User: The target is protein-glutamine glutaminase from Massilia.

Target sequence: MNTHSMNHTSHVLTGQMQIGQGEQVLTALLGSCVGIGIIWRKQRRCGLAHCFLPEGIETGEDSARYVSAAVPRLLAAMGVRREQYDEVDVVIAGGARMLNLRTHDGAVGARNIAAARSQISLRGLQVAFQDVGGSQGRRLSIDCDRQTFSVVRIQSAQREQMVAA

Starting nanobody, numbered sequentially along the chain: QVQLVESGGGVVQAGGSLRLSCAASGSISNIYRMAWYRQAPGNVRRLVAAIRTGNGRTNYEDSVRGRFTISRDNAENTVSLQMNSLKPEDTAIYYCNVNSLLPSQGASEESWGQGTQVTVSS

Here is the predicted structure of the unmutated complex.
């Protein structure tokens, strides 16, 4: 079955998180949002959270609006206990300044990045790769079967489509 | 691409020791994790031990903690698994595994060896 199956791509939309295993690929298009990917090699399980605000209280089962809540919730949803935190790899992407706005919450991308780094550091999690900040959108993909990731930067034309989120 | 060659498997009596070695070659400068997995007959492949190249942190399956030691030789790009106090349930094919970055692509890659048989007789 697995050798003949196509990978199933699941798009993790803004404010959502998803868990993957087997022949799944989790993907997110990221502007000022931050994508937090977790790969658990021991169980060959993965997770992806697509957060748009740095801090807040989260209540929905698949909800990942706030970075501060998303990290512990994603770990718990993947079944990673505290003593297993050294078993996962983290990938961080996004947090760009998509519009050059300086009059209000134009730095939300930077604050999302800071919140992600804080939550990861607090738990002693290892960051395998990060591609954050700047002005380019990204696509973060996690291949759960191969236990690999990719972060592809998005050209200006595709960036316009991402801002509509 | 990373190529992996395992060695050191064999037959040993319960209570004995073996040392597995895995030599990595090819595009090795961006390896960030090296590991050993094992697969017993009729079972899925499971992690045994892993080591991170950046900070040397290790993790182990509970059943081998205290008996097995993973280590890395920086000069030879090898990862070894010292297996002490071996038990019949440690009998399996042991596979070397490596995770690498592909820096120009912003991506990662996973590589596997062909496996080496370890048989622990009672």

Advisor: All structures and binding effects discussed here are computed predictions, and none has been measured.

User: What does the substitution E109I do in the binder's CDR3?

Advisor: Predicted affinity stays about the same. Glutamate and isoleucine both only graze target Thr148, so their chemistry seems to matter little here. The starting design remains the running best.

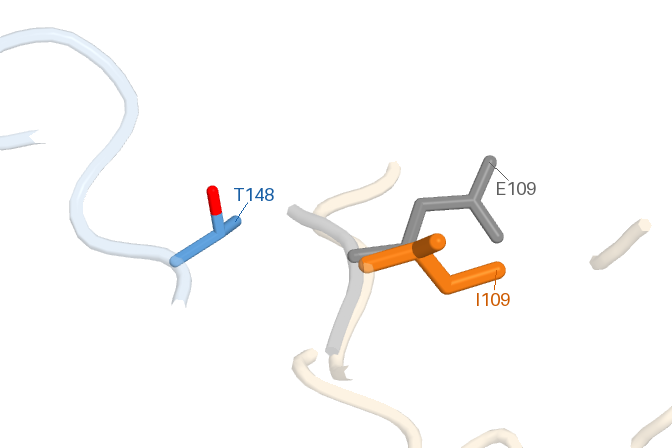
E109I is shown beside target Thr148, with the old side chain gray, the new one orange and the target blue. Throughout, dashed lines are the polar contacts of just the one model drawn; the text goes by what most predictions agree on, which may be fewer bonds.

User: What about G106R, in the same loop?

Advisor: It is expected to enhance affinity. Binder Gly106 offers only a backbone hydrogen bond to target Val151. Arginine keeps that bond, lies against target Phe129, Val151 and Arg153, and forms a salt bridge with target Asp131. Its long stem and charged tip suit this mixed surface, apparently outweighing the like charge of Arg153. Binder Asn99 also gains a hydrogen bond to target Arg41. G106R joins the running best.

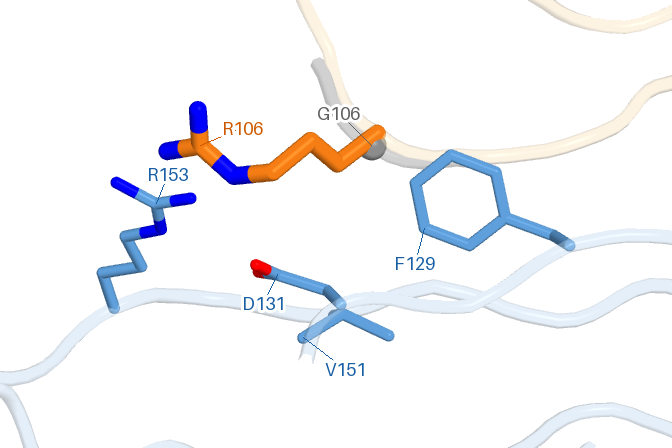
G106R is shown with target Phe129, Asp131, Val151 and Arg153.

User: How does R52F+N99Q fare, changing CDR2 and CDR3 together?

Advisor: Predicted affinity falls sharply. Binder Arg52 forms a salt bridge with target Asp89, donates hydrogen bonds to the target backbone at Asp86 and Val88, and rests against target Gln126. Phenylalanine has no charge or donor groups and merely brushes Gln126. Binder Gln99 still touches target Arg41 but lacks the asparagine's hydrogen bond. Either loss could contribute, and neither substitution is kept.

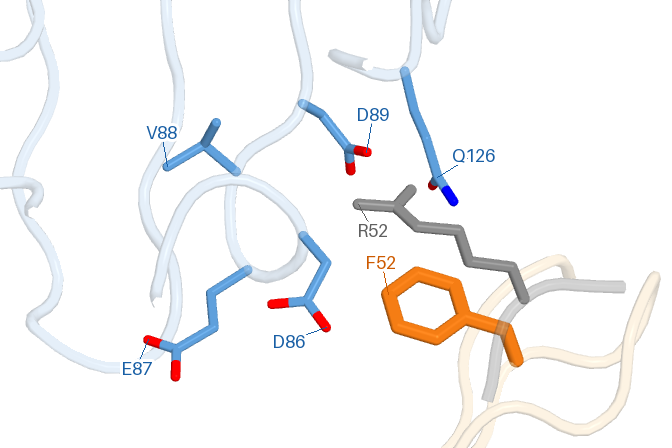
R52F is shown with target Asp86, Glu87, Val88, Asp89 and Gln126.

User: And T58N, in CDR2?

Advisor: This is expected to reduce affinity, so the binder keeps Thr58. Both side chains make only marginal contact with target Asp86, and the contacts do not explain the decline.

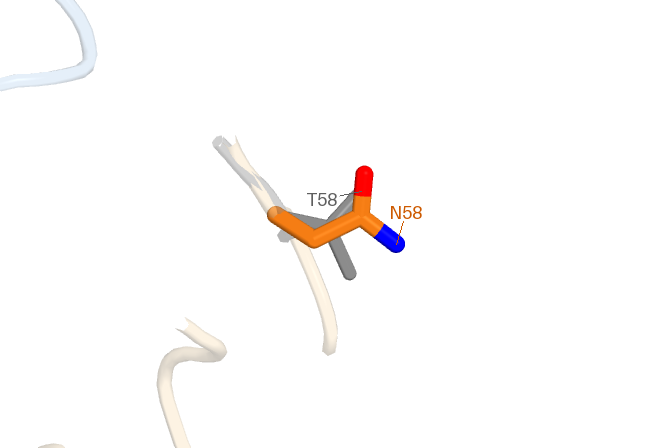
T58N is shown with no target residue close enough to be drawn.

User: What happens with N99Y+E110T in CDR3?

Advisor: Predicted affinity rises. Like the asparagine, binder Tyr99 touches and hydrogen-bonds to target Arg41, but it reaches farther, meeting target Thr148 and bonding to the backbone of target Gln147. Binder Thr110 gives up the glutamate's salt bridge with target Arg44 and only skims target Arg146 and Thr148.

Elsewhere, binder Tyr32 shifts its hydrogen bond from target Arg41 to Asp89, and binder Asp62 gains a salt bridge with target Lys42. The benefit may come from this broader rearrangement and cannot be assigned to either substitution alone. Both enter the running best.

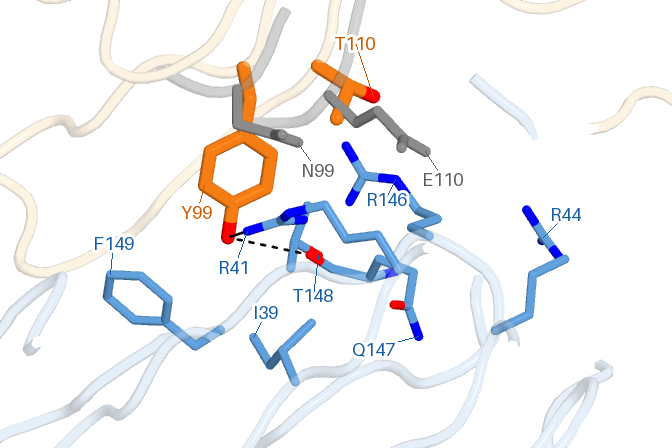
N99Y+E110T is shown with target Ile39, Arg41, Arg44, Arg146, Gln147, Thr148 and Phe149.

User: Suppose the next step is Y99P+T110E, at those same positions?

Advisor: A large fall in affinity is predicted. Binder Pro99 still touches target Arg41 but loses the tyrosine's hydrogen bonds and its contact with target Thr148. Binder Glu110 pairs with Arg41 and binder Tyr32 bonds to it again, while binder Tyr60 and Asp62 lose their bonds to target Lys42. Proline may distort the base of CDR3, though this pair does not isolate its effect. The running best stands.

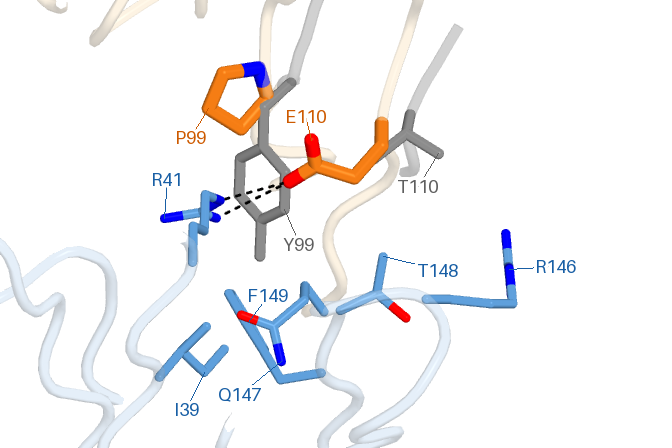
Y99P+T110E is shown with target Ile39, Arg41, Arg146, Gln147, Thr148 and Phe149.

User: What does Y32I do in CDR1?

Advisor: It is expected to reduce affinity. Binder Tyr32 lies against target Asp89 and Ala128 and hydrogen-bonds to Asp89. Isoleucine, shorter and without a hydroxyl, makes no lasting contact, and the salt bridge from binder Asp62 to target Lys42 also disappears. Hydrophobic bulk alone seems insufficient here, and Tyr32 stays.

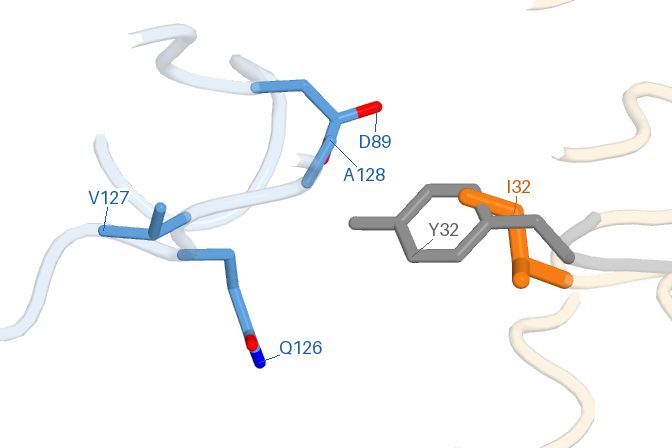
Y32I is shown with target Asp89, Gln126, Val127 and Ala128.

User: And Q105R, in CDR3?

Advisor: Predicted affinity is essentially unchanged. Arginine, like glutamine, hardly reaches target Val151 and finds no partner for its charge. Binder Tyr99 picks up contact with target Gln147, to no evident benefit. The running best keeps Gln105.

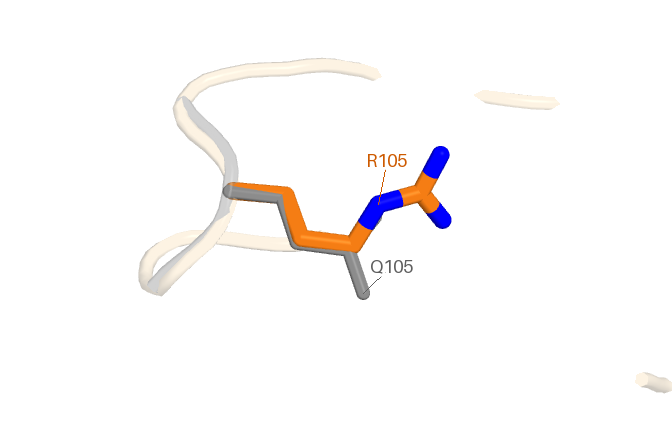
Q105R is shown with no target residue close enough to be drawn.

User: How does S108L turn out, farther along that loop?

Advisor: Predicted affinity drops steeply. Binder Ser108 hydrogen-bonds to the backbone of target Phe149 through both its own backbone and its hydroxyl. Leucine keeps the backbone bond and adds contact with target Thr148, but has no hydroxyl. Binder Tyr99 trades its bonds to target Arg41 and Gln147 for one to the Arg146 backbone, and binder Leu101 loses contact with Phe149. The larger side chain probably displaces its neighbors along this target strand. Ser108 is retained.

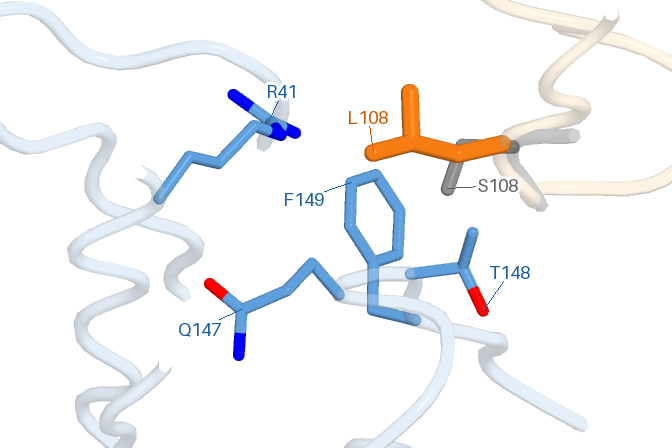
S108L is shown with target Arg41, Gln147, Thr148 and Phe149.

User: What about L101I, also in CDR3?

Advisor: It is expected to enhance affinity. In the running best, binder Leu101 contacts only target Phe149, whereas isoleucine nestles against target Ala128, Phe129 and Phe149. The residues are equal in size, so branching nearer the backbone probably fits this hydrophobic patch better. L101I is carried forward.

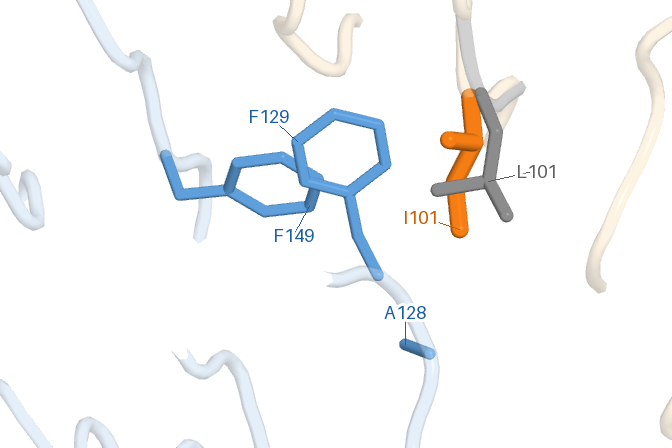
L101I is shown with target Ala128, Phe129 and Phe149.

User: What follows from Y32G in CDR1?

Advisor: Predicted affinity falls. Glycine loses the tyrosine's hydrogen bond to target Asp89 and its contacts with Asp89 and Ala128. Binder Ile101 also comes away from target Ala128 and Phe129, suggesting that the ring helps support it. The running best keeps Tyr32.

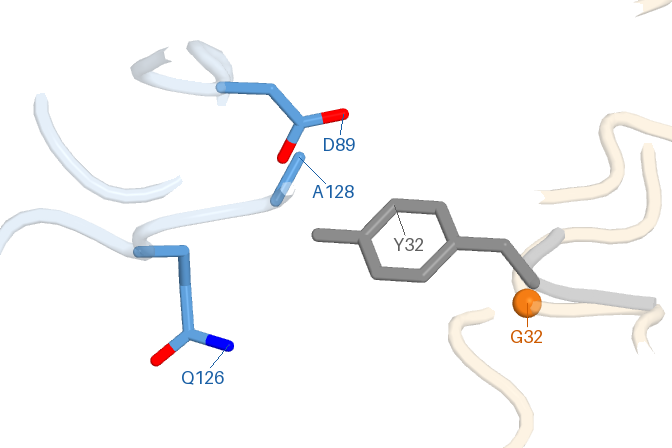
Y32G is shown with target Asp89, Gln126 and Ala128.

User: How about R52K+Y99T, in CDR2 and CDR3?

Advisor: Little change in affinity is expected. Binder Lys52 preserves the salt bridge with target Asp89, but replaces the arginine's bonds to the target backbone with a hydrogen bond to target Gln126, which binder Tyr32 now bonds to as well. Binder Thr99 sheds the tyrosine's contacts and only grazes target Arg41, and binder Ile101 leaves target Phe129. Either the new bonds offset these losses or Tyr99 contributes less than its contacts suggest. Neither substitution is adopted.

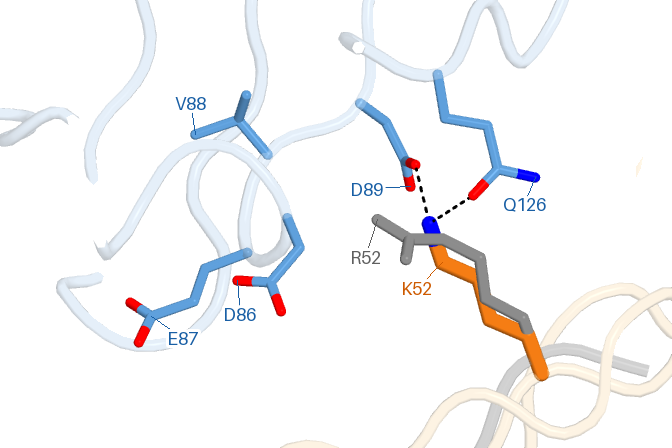
R52K is shown with target Asp86, Glu87, Val88, Asp89 and Gln126.

User: What is the effect of R52P+R106S, in the same two loops?

Advisor: The pair is expected to reduce affinity greatly. Binder Pro52 keeps none of the arginine's contacts. Binder Ser106 retains the backbone bond to target Val151 and still touches Val151 and Phe129, but no longer reaches target Asp131 or Arg153. Binder Tyr99 also loses its bond to target Gln147, and binder Ile101 its contact with target Ala128. Removing the positive partners of Asp89 and Asp131 is a plausible cause, though their shares cannot be separated. Both arginines stay.

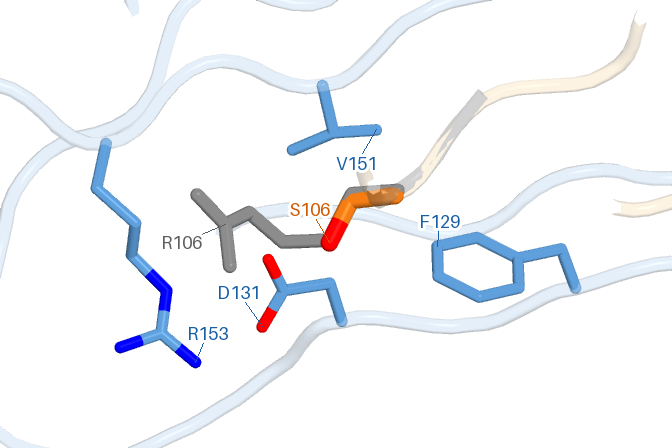
R106S is shown with target Phe129, Asp131, Val151 and Arg153.

User: And R33N+R52K, in CDR1 and CDR2?

Advisor: Predicted affinity holds roughly level. Binder Arg33 rests against target Arg41 despite their like charges, and asparagine largely gives up that contact along with the repulsion. Binder Lys52 again pairs with target Asp89 and, like binder Tyr32, bonds to target Gln126, but it brings its own charge near Arg41. Binder Tyr99 loses its hydrogen bond to Arg41. These effects may cancel, and the running best is unchanged.

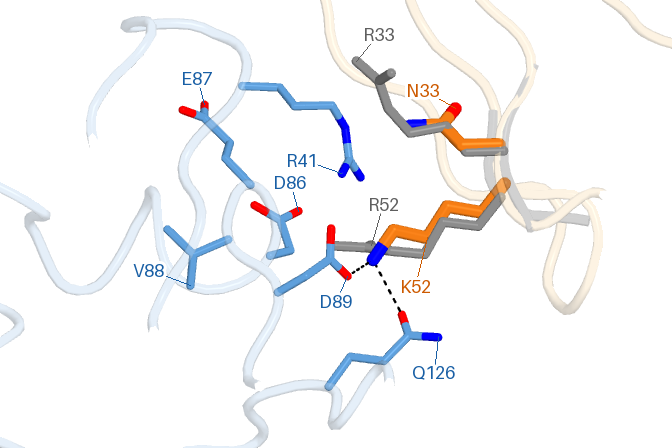
R33N+R52K is shown with target Arg41, Asp86, Glu87, Val88, Asp89 and Gln126.

User: What does S108F do in CDR3?

Advisor: Predicted affinity falls heavily. The modelled complex has no reliable binding arrangement, so the new contacts cannot be described. Phenylalanine lacks the hydroxyl that binder Ser108 offers the backbone of target Phe149 and, like leucine, is probably too bulky here. It is not kept.

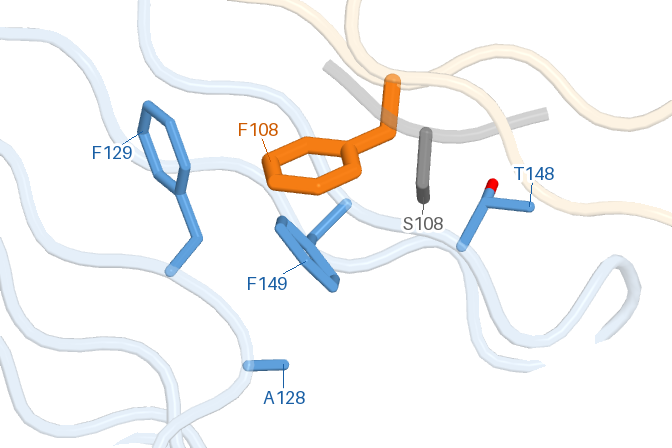
S108F is shown with target Ala128, Phe129, Thr148 and Phe149.

User: Which design comes out best overall?

Advisor: The one carrying N99Y+L101I+G106R+E110T. Its predicted affinity is far higher than the starting design's, and its interface is modelled with confidence.

Final sequence: QVQLVESGGGVVQAGGSLRLSCAASGSISNIYRMAWYRQAPGNVRRLVAAIRTGNGRTNYEDSVRGRFTISRDNAENTVSLQMNSLKPEDTAIYYCNVYSILPSQRASETSWGQGTQVTVSS

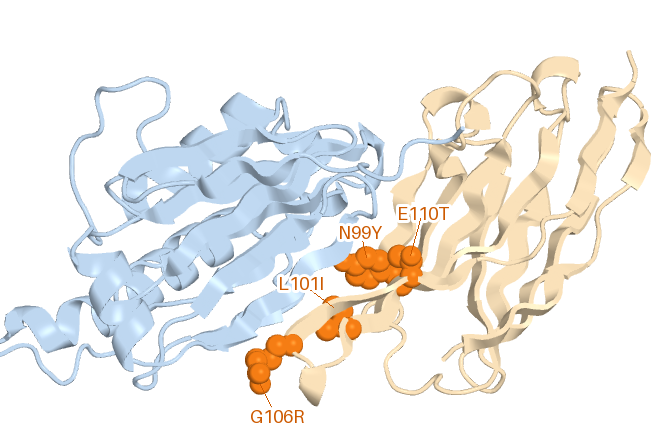
The final complex is shown with the target pale blue, the binder pale orange and the side chains that differ from the start as orange spheres.

User: What does this target want from a binder?

Advisor: The predictions favor a CDR3 that makes backbone hydrogen bonds to the target strand at Phe149 and Val151. On the binder, that goes with a small, hydroxyl-bearing serine at 108, isoleucine at 101 for the hydrophobic patch, and arginine at 106 to cover target Phe129 and reach target Asp131.

Around target Asp89, they favor tyrosine at binder position 32 and a positive charge at 52, where lysine is tolerated in both pairs tried. Binder Tyr99 near target Arg41 is favored together with Thr110, although the tyrosine does not appear essential. Framework residues Leu47, Tyr60 and Asp62 extend the interface to target Lys42.

The predictions argue against bulky side chains at binder position 108, against swapping Tyr32 for a smaller nonpolar residue and, for unclear reasons, against asparagine at 58. Pairs that remove the charge at 52 or put proline at 99 also fare poorly. The substitutions tried at 105 and 109, on the interface's edge, make little predicted difference.